The target, a FeoA family protein from Massilicoli timonensis: MRADELASGACAKIAKIDVPAKLHDHFFHQGIYAGAKICFLRCAPLHDPLLFEIEGIFFAIRRKDAHQILLKE

The starting binder, an antibody Fv: VH: QVQLQESGPGLVAPSQSLSITCTVSGFSDTDYTINWVRQPPGKGLEWLGMIRSSGSANYNSALKSRLSISKDNSKSQVFLKMNSLHTDDTARYYCARLMDAGKAYWGQGTTVTVSS VL: DIVLTQSPASLSASVGETVTITCRASGNIILLVAWYQQKQGKSPQLLVYYAGYLADGVPSRFSGSGSGTQYSLKINSLQPDDFGSYYCQHISILITFGGGTKLEIK

Modelled complex:
Amino acid sequence: MRADELASGACAKIAKIDVPAKLHDHFFHQGIYAGAKICFLRCAPLHDPLLFEIEGIFFAIRRKDAHQILLKE
Amino acid sequence: QVQLQESGPGLVAPSQSLSITCTVSGFSDTDYTINWVRQPPGKGLEWLGMIRSSGSANYNSALKSRLSISKDNSKSQVFLKMNSLHTDDTARYYCARLMDAGKAYWGQGTTVTVSS
Amino acid sequence: DIVLTQSPASLSASVGETVTITCRASGNIILLVAWYQQKQGKSPQLLVYYAGYLADGVPSRFSGSGSGTQYSLKINSLQPDDFGSYYCQHISILITFGGGTKLEIK
């Protein structure tokens, strides 16, 4: 399962992060890595980007990038 | 029922330290983030910092040198410490869980007065 | 760091009027905006998040909009219970509040 496939209000643990290097570095500096809890909240009015909460930090992540965040089952 | 409750000293002298406890109850898990926000009398809201379930914290950059946020998961408590107080630190101090699935939970706040 | 500038700082209006409060960010905040209402002596309450989603139990006469650096909260058909202070909030790594808008009855 990938982060863009979560239902609204659903949470999971991150298995792997394969996002572009800038976004990956941004997550890493915030202490966000495999095992972190990610929750999907809402999409923007135009259905992209997606609003996530990861370890108490809010991110607007495009669907294509969220698809590169692999979740534990 | 989710509840947050602040407990603080009320009156503190300048140059001393402030310590406030946030007691958290009613969450179904321990994976929660707690924010600290203050409001001086008649003024706006100012974010102070946050602590994650892991124990790592982020701080308001203007106040970072004077702030420390810590937690005790076994007691469901989060602690705010602020050093080198001056009268401008007089405010109502809140703990809150912000934006949890479209909801926000705020404590009632505790008033701290910094005065001689 | 992102700075949020709210306008107006205060506003007088009559019951039944429609008002708009604005929040300008110093940089693009990508819809990461929430709006809070605070009544005298009470804790803030969430009205709107992610620029335009209403929090649970918030009447539909409240609406949020905007993109980029410009965001607005609109209140249609003001009710007596709507008077108080309103704050925008940037929801990111570093949380920032706007300076507030006090809405008073005329």
């Amino acid at each position: 399962m990938r982060a863009d496939e979560l239902a609204s209000g659903a949470c999971a643990k991150i298995a792997k992060i394969d996002v572009p290097a800038k976004l990956h570095d941004h997550f890493f500096h915030q202490g966000i890595y495999a095992g972190a809890k990610i929750c999907f909240l809402r999409c923007a009015p135009l259905h992209d980007p997606l609003l996530f909460e990861i370890e108490g930090i809010f991110f607007a992540i495009r669907r294509k990038d969220a698809h590169q965040i692999l979740l534990k089952e | 029922q989710v509840q947050l409750q602040e407990s603080g000293p009320g009156l503190v002298a300048p140059s001393q330290s402030l310590s406030i406890t946030c007691t958290v109850s009613g969450f179904s898990d321990t994976d929660y983030t707690i924010n600290w926000v203050r409001q001086p009398p008649g003024k706006g809201l100012e974010w102070l910092g946050m602590i994650r379930s892991s124990g790592s914290a982020n701080y308001n950059s203007a106040l970072k040198s004077r702030l420390s946020i810590s937690k005790d998961n076994s007691k469901s408590q989060v602690f705010l410490k602020m050093n080198s107080l001056h009268t401008d630190d007089t405010a109502r101090y809140y703990c809150a869980r912000l934006m949890d699935a479209g909801k926000a939970y705020w404590g009632q706040g505790t008033t701290v007065t910094v005065s001689s | 760091d992102i700075v949020l500038t709210q306008s107006p700082a205060s506003l007088s209006a009559s019951v039944g009027e429609t008002v708009t409060i604005t929040c300008r960010a110093s940089g693009n905040i990508i819809l990461l905006v929430a709006w809070y209402q605070q009544k005298q002596g009470k804790s803030p309450q969430l009205l709107v998040y992610y620029a335009g989603y209403l929090a649970d139990g918030v009447p539909s006469r409240f609406s949020g909009s905007g993109s980029g650096t410009q965001y607005s909260l609109k209140i249609n058909s003001l009710q007596p219970d709507d008077f108080g202070s309103y704050y925008c909030q940037h929801i990111s790594i570093l949380i920032t509040f706007g300076g507030g808008t006090k809405l008073e009855i005329k």

The site was a largely hydrophobic stretch of target strands, including L41, L51, I57, F58 and A60, bordered by loops, by the charged R42 and E55, and by helical H26 and Q30. VH initially met E55 through F58, while VL reached R42 through A44, P49, L51, A60 and the helix, and also touched I57 and F58.

All structures and effects here came from computational prediction, and none was confirmed by experiment. Each mutant was compared with its parent, the best design up to that point. Residues are numbered sequentially along each chain, not by an antibody scheme.

## Mutant 1: VH position 101

VH A101→F made the modelled interaction stronger. The alanine, in CDR-H3, had only grazed target L41, whereas phenylalanine lay against G9, C11, C39 and L41. A broad nonpolar ring probably suited this patch because it could cover hydrophobic surface beyond the reach of a methyl group. This mutant became the parent.

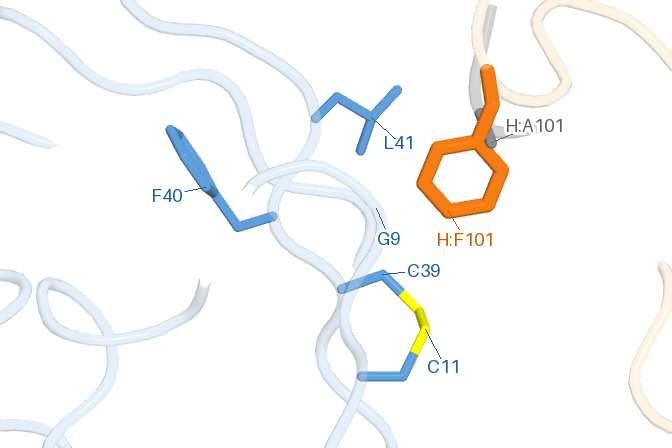
VH A101→F beside target G9, C11, C39 and L41, with the old side chain gray, the new one orange and target residues blue. The close-ups each come from a single predicted structure, whose polar contacts are dashed; a bond that most other predictions lack is treated as absent in the text.

## Mutant 2: VH position 53

With VH S53→Y, the modelled interaction was essentially unchanged. Neither serine nor tyrosine kept a consistent contact with the target from this CDR-H2 position, so the added ring apparently had nothing to cover. The parent was retained.

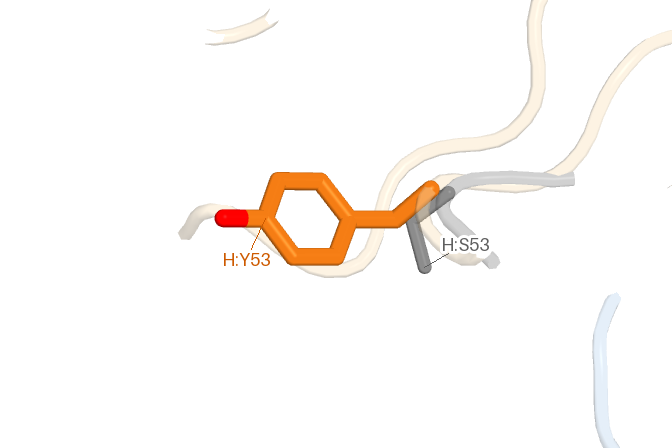
VH S53→Y, with no target residue near enough to be drawn.

## Mutant 3: VH position 50

VH S50 in place of methionine (M50→S) left the modelled interaction far weaker, with no reliable binding pose. M50, in CDR-H2, had only brushed target G56 and I57, too little to explain the loss. Its bulk may have supported the neighbouring binder loops. The mutation was dropped.

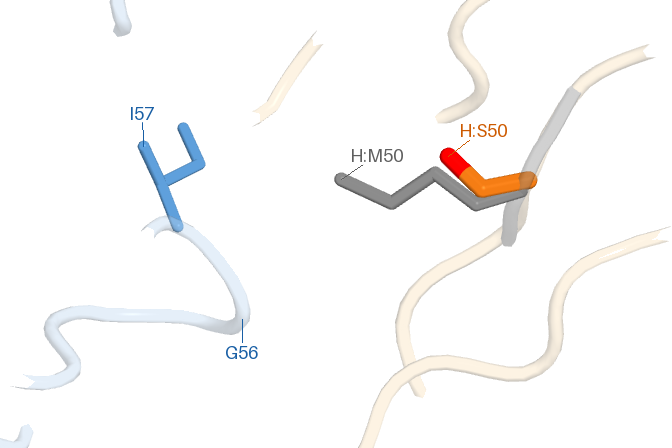
VH M50→S, overlaid on the parent's pose, near target G56 and I57.

## Mutant 4: VL position 93

VL I93→G made no real difference to the modelled interaction. The CDR-L3 isoleucine had rested against target Q30 and I57, which glycine scarcely reached. This packing therefore seemed dispensable: a visible contact need not contribute much. The parent kept I93.

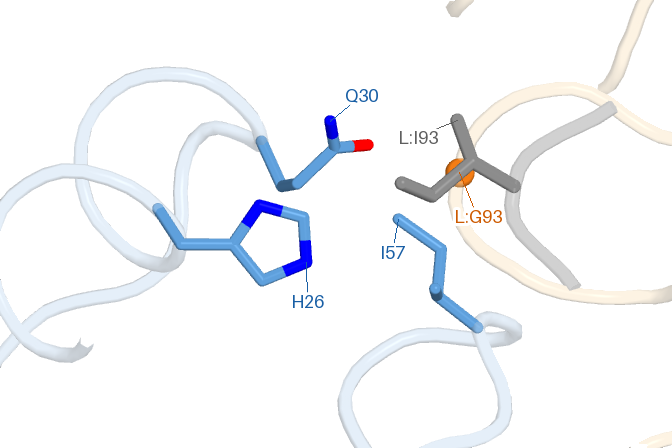
VL I93→G beside target H26, Q30 and I57.

## Mutant 5: VH position 99

After VH M99→D, the modelled interaction became much weaker. Methionine in CDR-H3 had packed against target F58, and the mutant could not be placed with confidence. Aspartate is short and charged, so it probably lost the nonpolar contact while bringing a carboxylate to a surface that could not replace its water. M99 stayed.

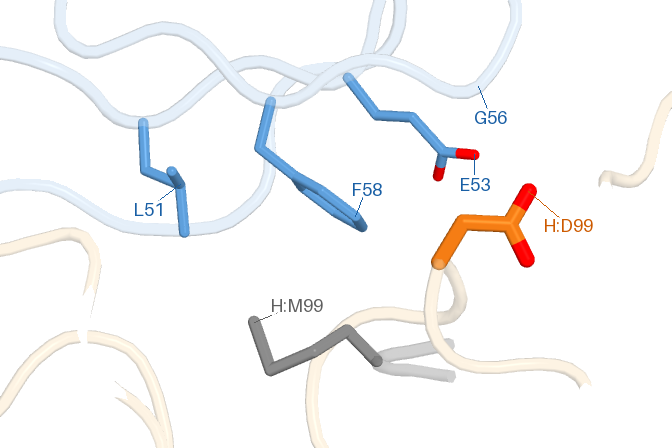
VH M99→D, overlaid on the parent's pose, near target L51, E53, G56 and F58.

## Mutant 6: VH position 52 and VL positions 49 and 50

The combination VH R52→N / VL Y49→Q / VL Y50→H weakened the modelled interaction sharply and gave no dependable pose. VH R52 had hydrogen-bonded to the backbone of target E55. VL Y49, a framework residue, had bonded to and packed against target R42, while VL Y50 in CDR-L2 had covered R42, C43, A44 and L51 and bonded to the P49 backbone. The smaller polar replacements plausibly lacked that reach and surface, but the loss could not be assigned to any one. None was kept.

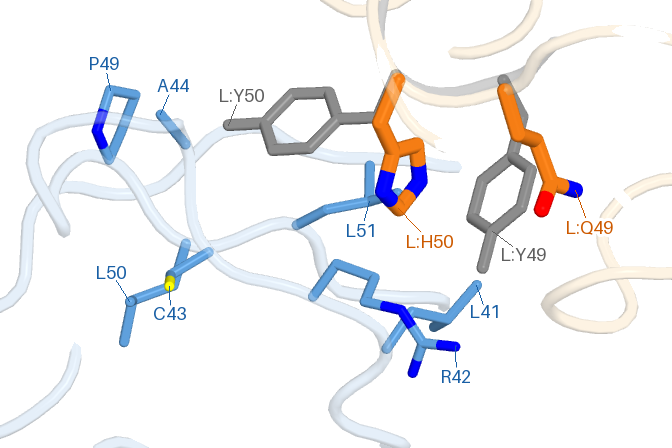
VL Y49→Q / Y50→H, overlaid on the parent's pose, near target R42, C43, A44, P49 and L51.

## Mutant 7: VL position 30

The modelled interaction held steady with VL I30→V. Both residues packed against target A60 from CDR-L1. Valine is also branched and nonpolar, and isoleucine's extra carbon appeared unnecessary. The parent remained as it was.

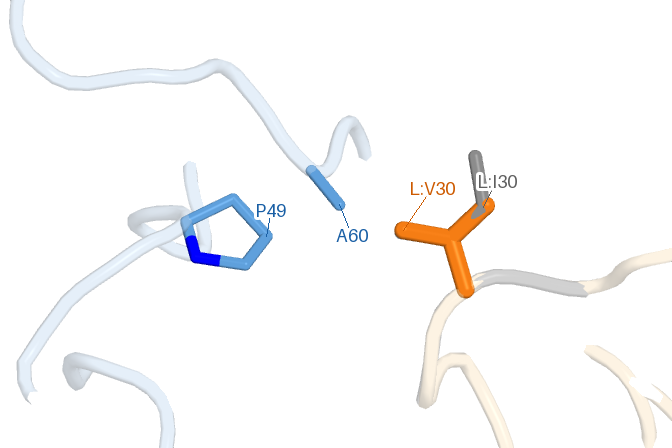
VL I30→V beside target P49 and A60.

## Mutant 8: VH positions 99 and 101 and VL position 53

VH M99→D / VH F101→K / VL Y53→F produced a far weaker modelled interaction and no trustworthy pose. Both VH mutations put charges where nonpolar side chains had met the target, at F58 and at the patch around L41. The CDR-L2 mutation removed the hydroxyl from a tyrosine that had lain on target R42 and C43 and bonded to the C43 backbone. Since VH M99→D alone had caused a large loss, this discarded mutant said little about the other two.

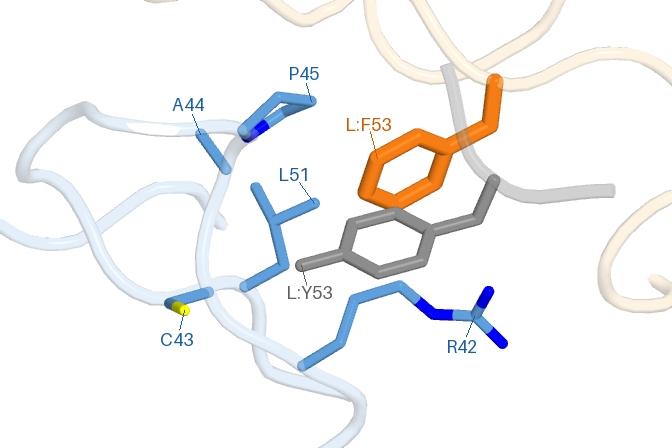
VL Y53→F beside target R42, C43, A44, P45 and L51.

## Mutant 9: VL positions 30, 31 and 91

A large weakening of the modelled interaction followed VL I30→T / L31→I / I91→E, and the pose became uncertain. In the parent, these residues had packed against target A60, A44 and F58, respectively. Glutamate beside F58 was a plausible culprit, echoing the aspartate at VH 99, although the two CDR-L1 mutations could also have contributed. All three were set aside.

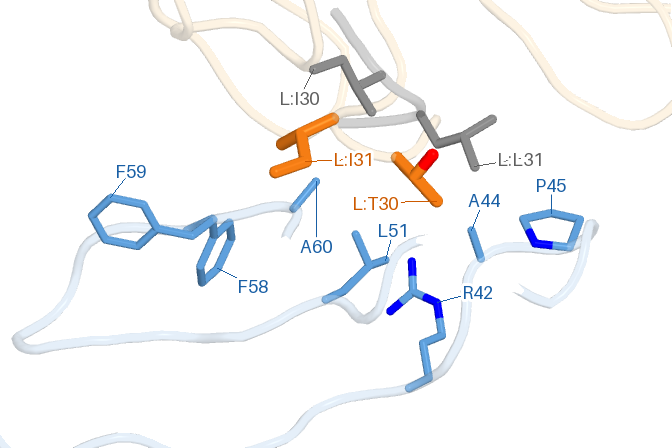
VL I30→T / L31→I near target A44, P45, L51, F58 and A60.

## Mutant 10: VH position 101

VH F101→H made the modelled interaction much weaker. Phenylalanine had covered target G9, C11, C39 and L41, but histidine yielded no credible pose. A ring alone was evidently insufficient. Because even alanine had supported a pose, histidine's polar nitrogens may have been actively unfavorable on this nonpolar patch. F101 was retained.

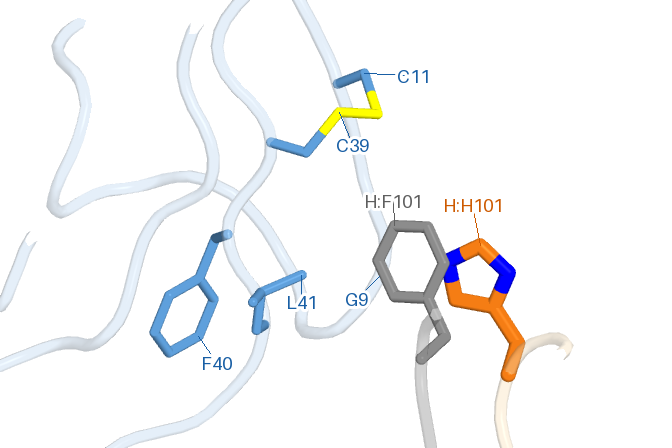
VH F101→H beside target G9, C11, C39 and L41.

## Mutant 11: VH position 31

With VH D31→Y, the modelled interaction weakened greatly and no pose could be trusted. In the parent, this CDR-H1 aspartate had formed a salt bridge with target K37. Tyrosine removed the complementary charge and added bulk, either of which might have done the damage. The aspartate stayed.

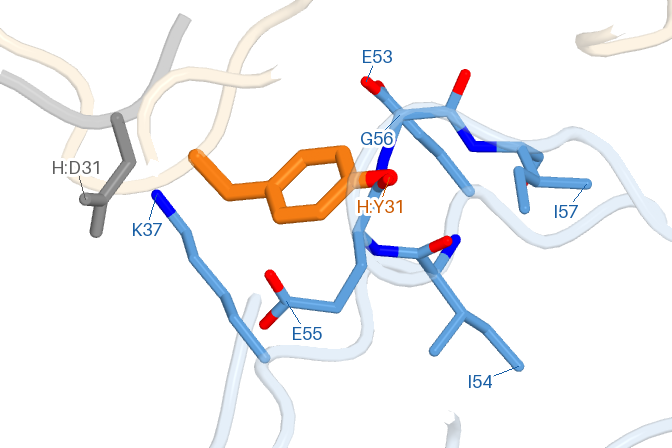
VH D31→Y, overlaid on the parent's pose, near target K37, E53 and E55.

## Mutant 12: VH positions 58 and 98 and VL position 49

VH N58→Q / VH L98→T / VL Y49→G left the modelled interaction far weaker, without a convincing pose. VH N58 and L98 had made only glancing contact with target Q30 and F58, respectively. VL Y49 had packed and hydrogen-bonded against target R42, so removing its side chain was the likeliest cause, though this was not tested alone. The parent stood.

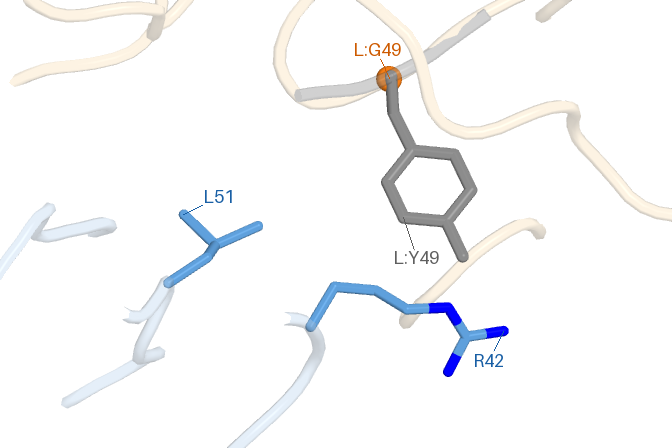
VL Y49→G, overlaid on the parent's pose, near target R42 and L51.

## Mutant 13: VH positions 54 and 99 and VL position 53

VH S54→R / VH M99→L / VL Y53→F strengthened the modelled interaction. In CDR-H2, serine had made no lasting contact, whereas arginine formed a salt bridge with target E55. VH L99 kept the packing on target F58 and added L41. VL F53 stayed on target R42 and picked up P45, giving up the contact and hydrogen bond with C43.

Elsewhere, VL L31 left target A44, and VL Y50 lost its packing on R42. The new charge pair and broader nonpolar packing may have outweighed these losses, but no single mutation could be credited. All three were carried into the new parent.

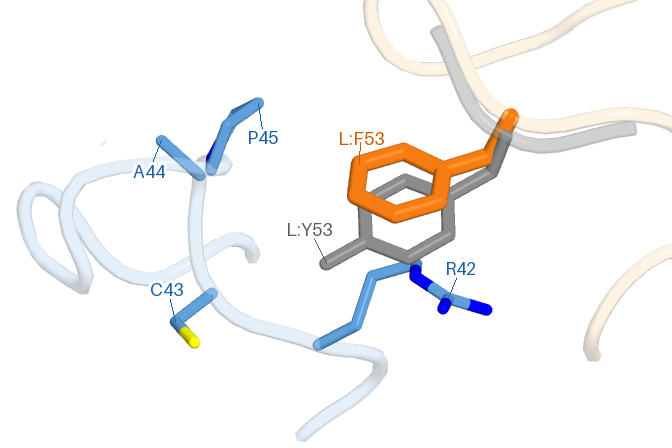
VL Y53→F beside target R42, C43, A44 and P45.

## Mutant 14: VH position 56

The modelled interaction grew stronger with VH S56→R. The CDR-H2 serine had had no stable partner, but arginine packed against target Q30 and hydrogen-bonded to the backbone of H29 and Q30. Its length and hydrogen-bond donors probably suited the carbonyls available on this helix.

Nearby, VH R52 gained a bond to the target Q30 backbone, and VH N58 also bonded to Q30. Packing of VH M50 on target G56 and of VH R52 on E55 was lost, suggesting a shift toward the helix. This mutant became the parent.

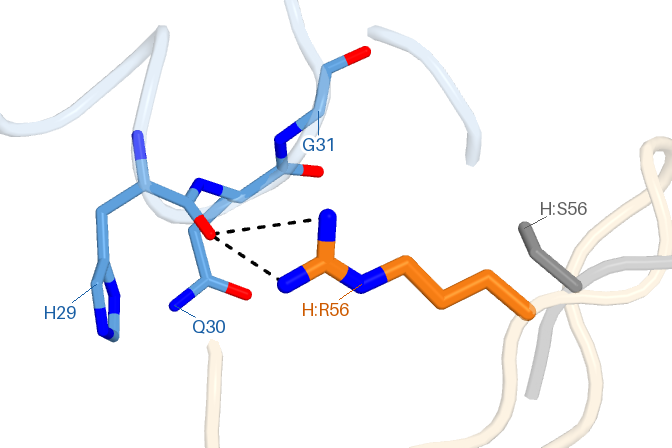
VH S56→R beside target H29, Q30 and G31.

## Mutant 15: VH position 98

VH L98→T left the modelled interaction about the same. Neither residue consistently touched the target from this CDR-H3 position. That tolerance suggested it had not driven the loss in mutant 12, although the parent had since changed. L98 was kept.

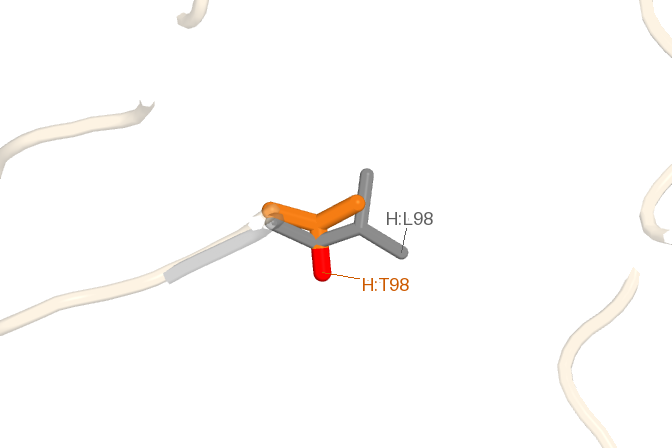
VH L98→T, with no target residue close enough to appear.

## Mutant 16: VL positions 49, 50 and 91

Together, VL Y49→F / Y50→F / I91→V had little effect on the modelled interaction. Removing the hydroxyls cost the hydrogen bonds to target R42 and the P49 backbone. However, VL F49 packed on target R42 and L51, VL F50 on R42, A44, P49 and L51, and VL V91 still met F58.

VL L31 and L32 gained packing on target P49 and F58, respectively, while VL F53 lost P45. Ring packing thus seemed more important than the hydroxyls, though gains may have offset losses. The parent was not replaced.

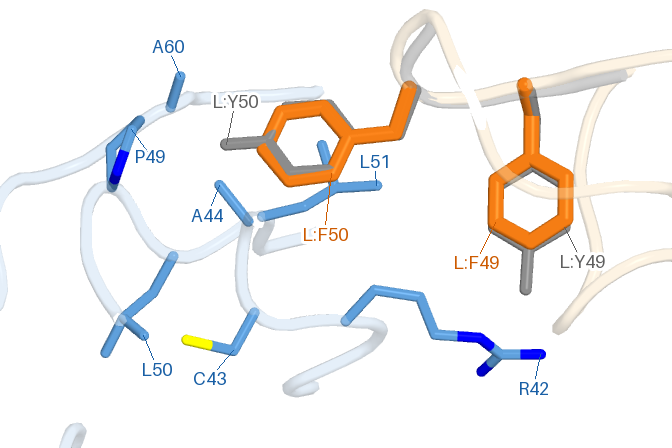
VL Y49→F / Y50→F beside target R42, A44, P49 and L51.

## Mutant 17: VL position 91

VL I91→G weakened the modelled interaction severely. The CDR-L3 isoleucine had packed against target F58, which glycine hardly touched. VH L99 also lost target L41, and VL F53 lost P45. New hydrogen bonds, from VH S53 to target E55 and from VL S92 to the F58 backbone, did not compensate. Since valine had been tolerated in mutant 16, the position probably needed some nonpolar bulk against F58. I91 remained.

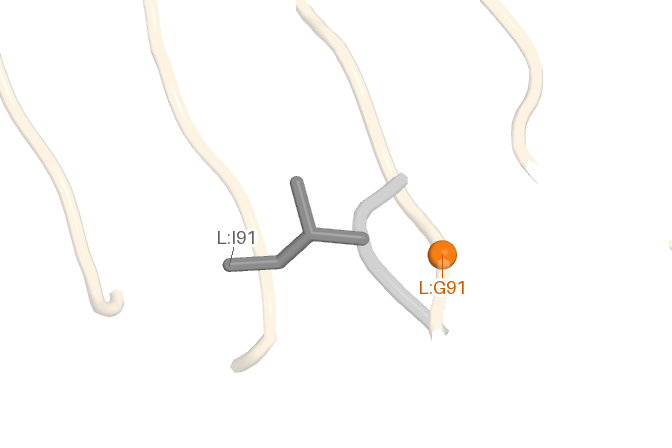
VL I91→G, with the parent overlaid on the mutant's pose and no target residue near enough to be drawn.

## Mutant 18: VH positions 54 and 99 and VL position 32

With VH R54→Y / VH L99→I / VL L32→Y, the modelled interaction became far weaker and no reliable pose emerged. VH R54 had formed the salt bridge with target E55, VH L99 had packed on L41 and F58, and VL L32 on A60. Lost charge, altered branching or crowding by the larger VL residue could each have contributed. None was adopted.

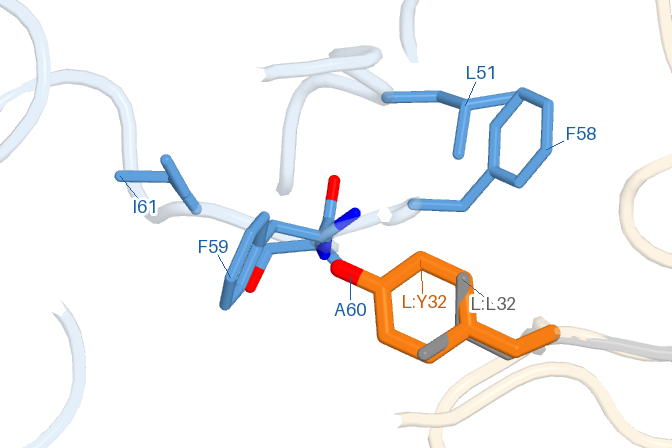
VL L32→Y, overlaid on the parent's pose, near target L51, F58, F59 and A60.

## The best design and what the target favored

The best design was mutant 14, carrying VH S54→R / S56→R / M99→L / A101→F and VL Y53→F. Its modelled interaction was far stronger than that of the starting Fv, although the predicted interface was only moderately confident.

Its sequence: VH: QVQLQESGPGLVAPSQSLSITCTVSGFSDTDYTINWVRQPPGKGLEWLGMIRSRGRANYNSALKSRLSISKDNSKSQVFLKMNSLHTDDTARYYCARLLDFGKAYWGQGTTVTVSS VL: DIVLTQSPASLSASVGETVTITCRASGNIILLVAWYQQKQGKSPQLLVYYAGFLADGVPSRFSGSGSGTQYSLKINSLQPDDFGSYYCQHISILITFGGGTKLEIK

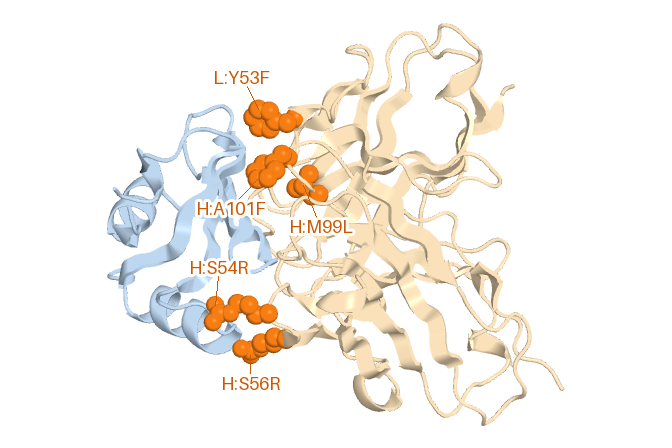
The whole final complex, with the target pale blue, the binder pale orange and side chains that differ from the start as orange spheres.

The predictions favored a nonpolar centre: phenylalanine at VH 101 over target G9, C39 and L41, and aliphatic side chains at VH 99 and VL 91 against F58. Alongside it, aromatic rings at VL 49, 50 and 53 covered the region around target R42, apparently with little need for their hydroxyls, and VL I30 and L32 met A60.

At the rim, the predictions favored complementary polar groups. VH D31 paired with target K37, VH R54 with E55 and VH R97 with E53, while VH R56 reached the helix backbone at H29 and Q30, joined at Q30 by VH R52 and N58. Of these, only D31 and R56 were tested by single mutations.

The predictions disfavored charged or polar groups in the nonpolar centre, glycine at VL 91, tyrosine at VH 31 and serine at VH 50, despite that position's limited target contact. VH 53, VH 98 and VL 93 tolerated the substitutions tried, but gave no predicted gain.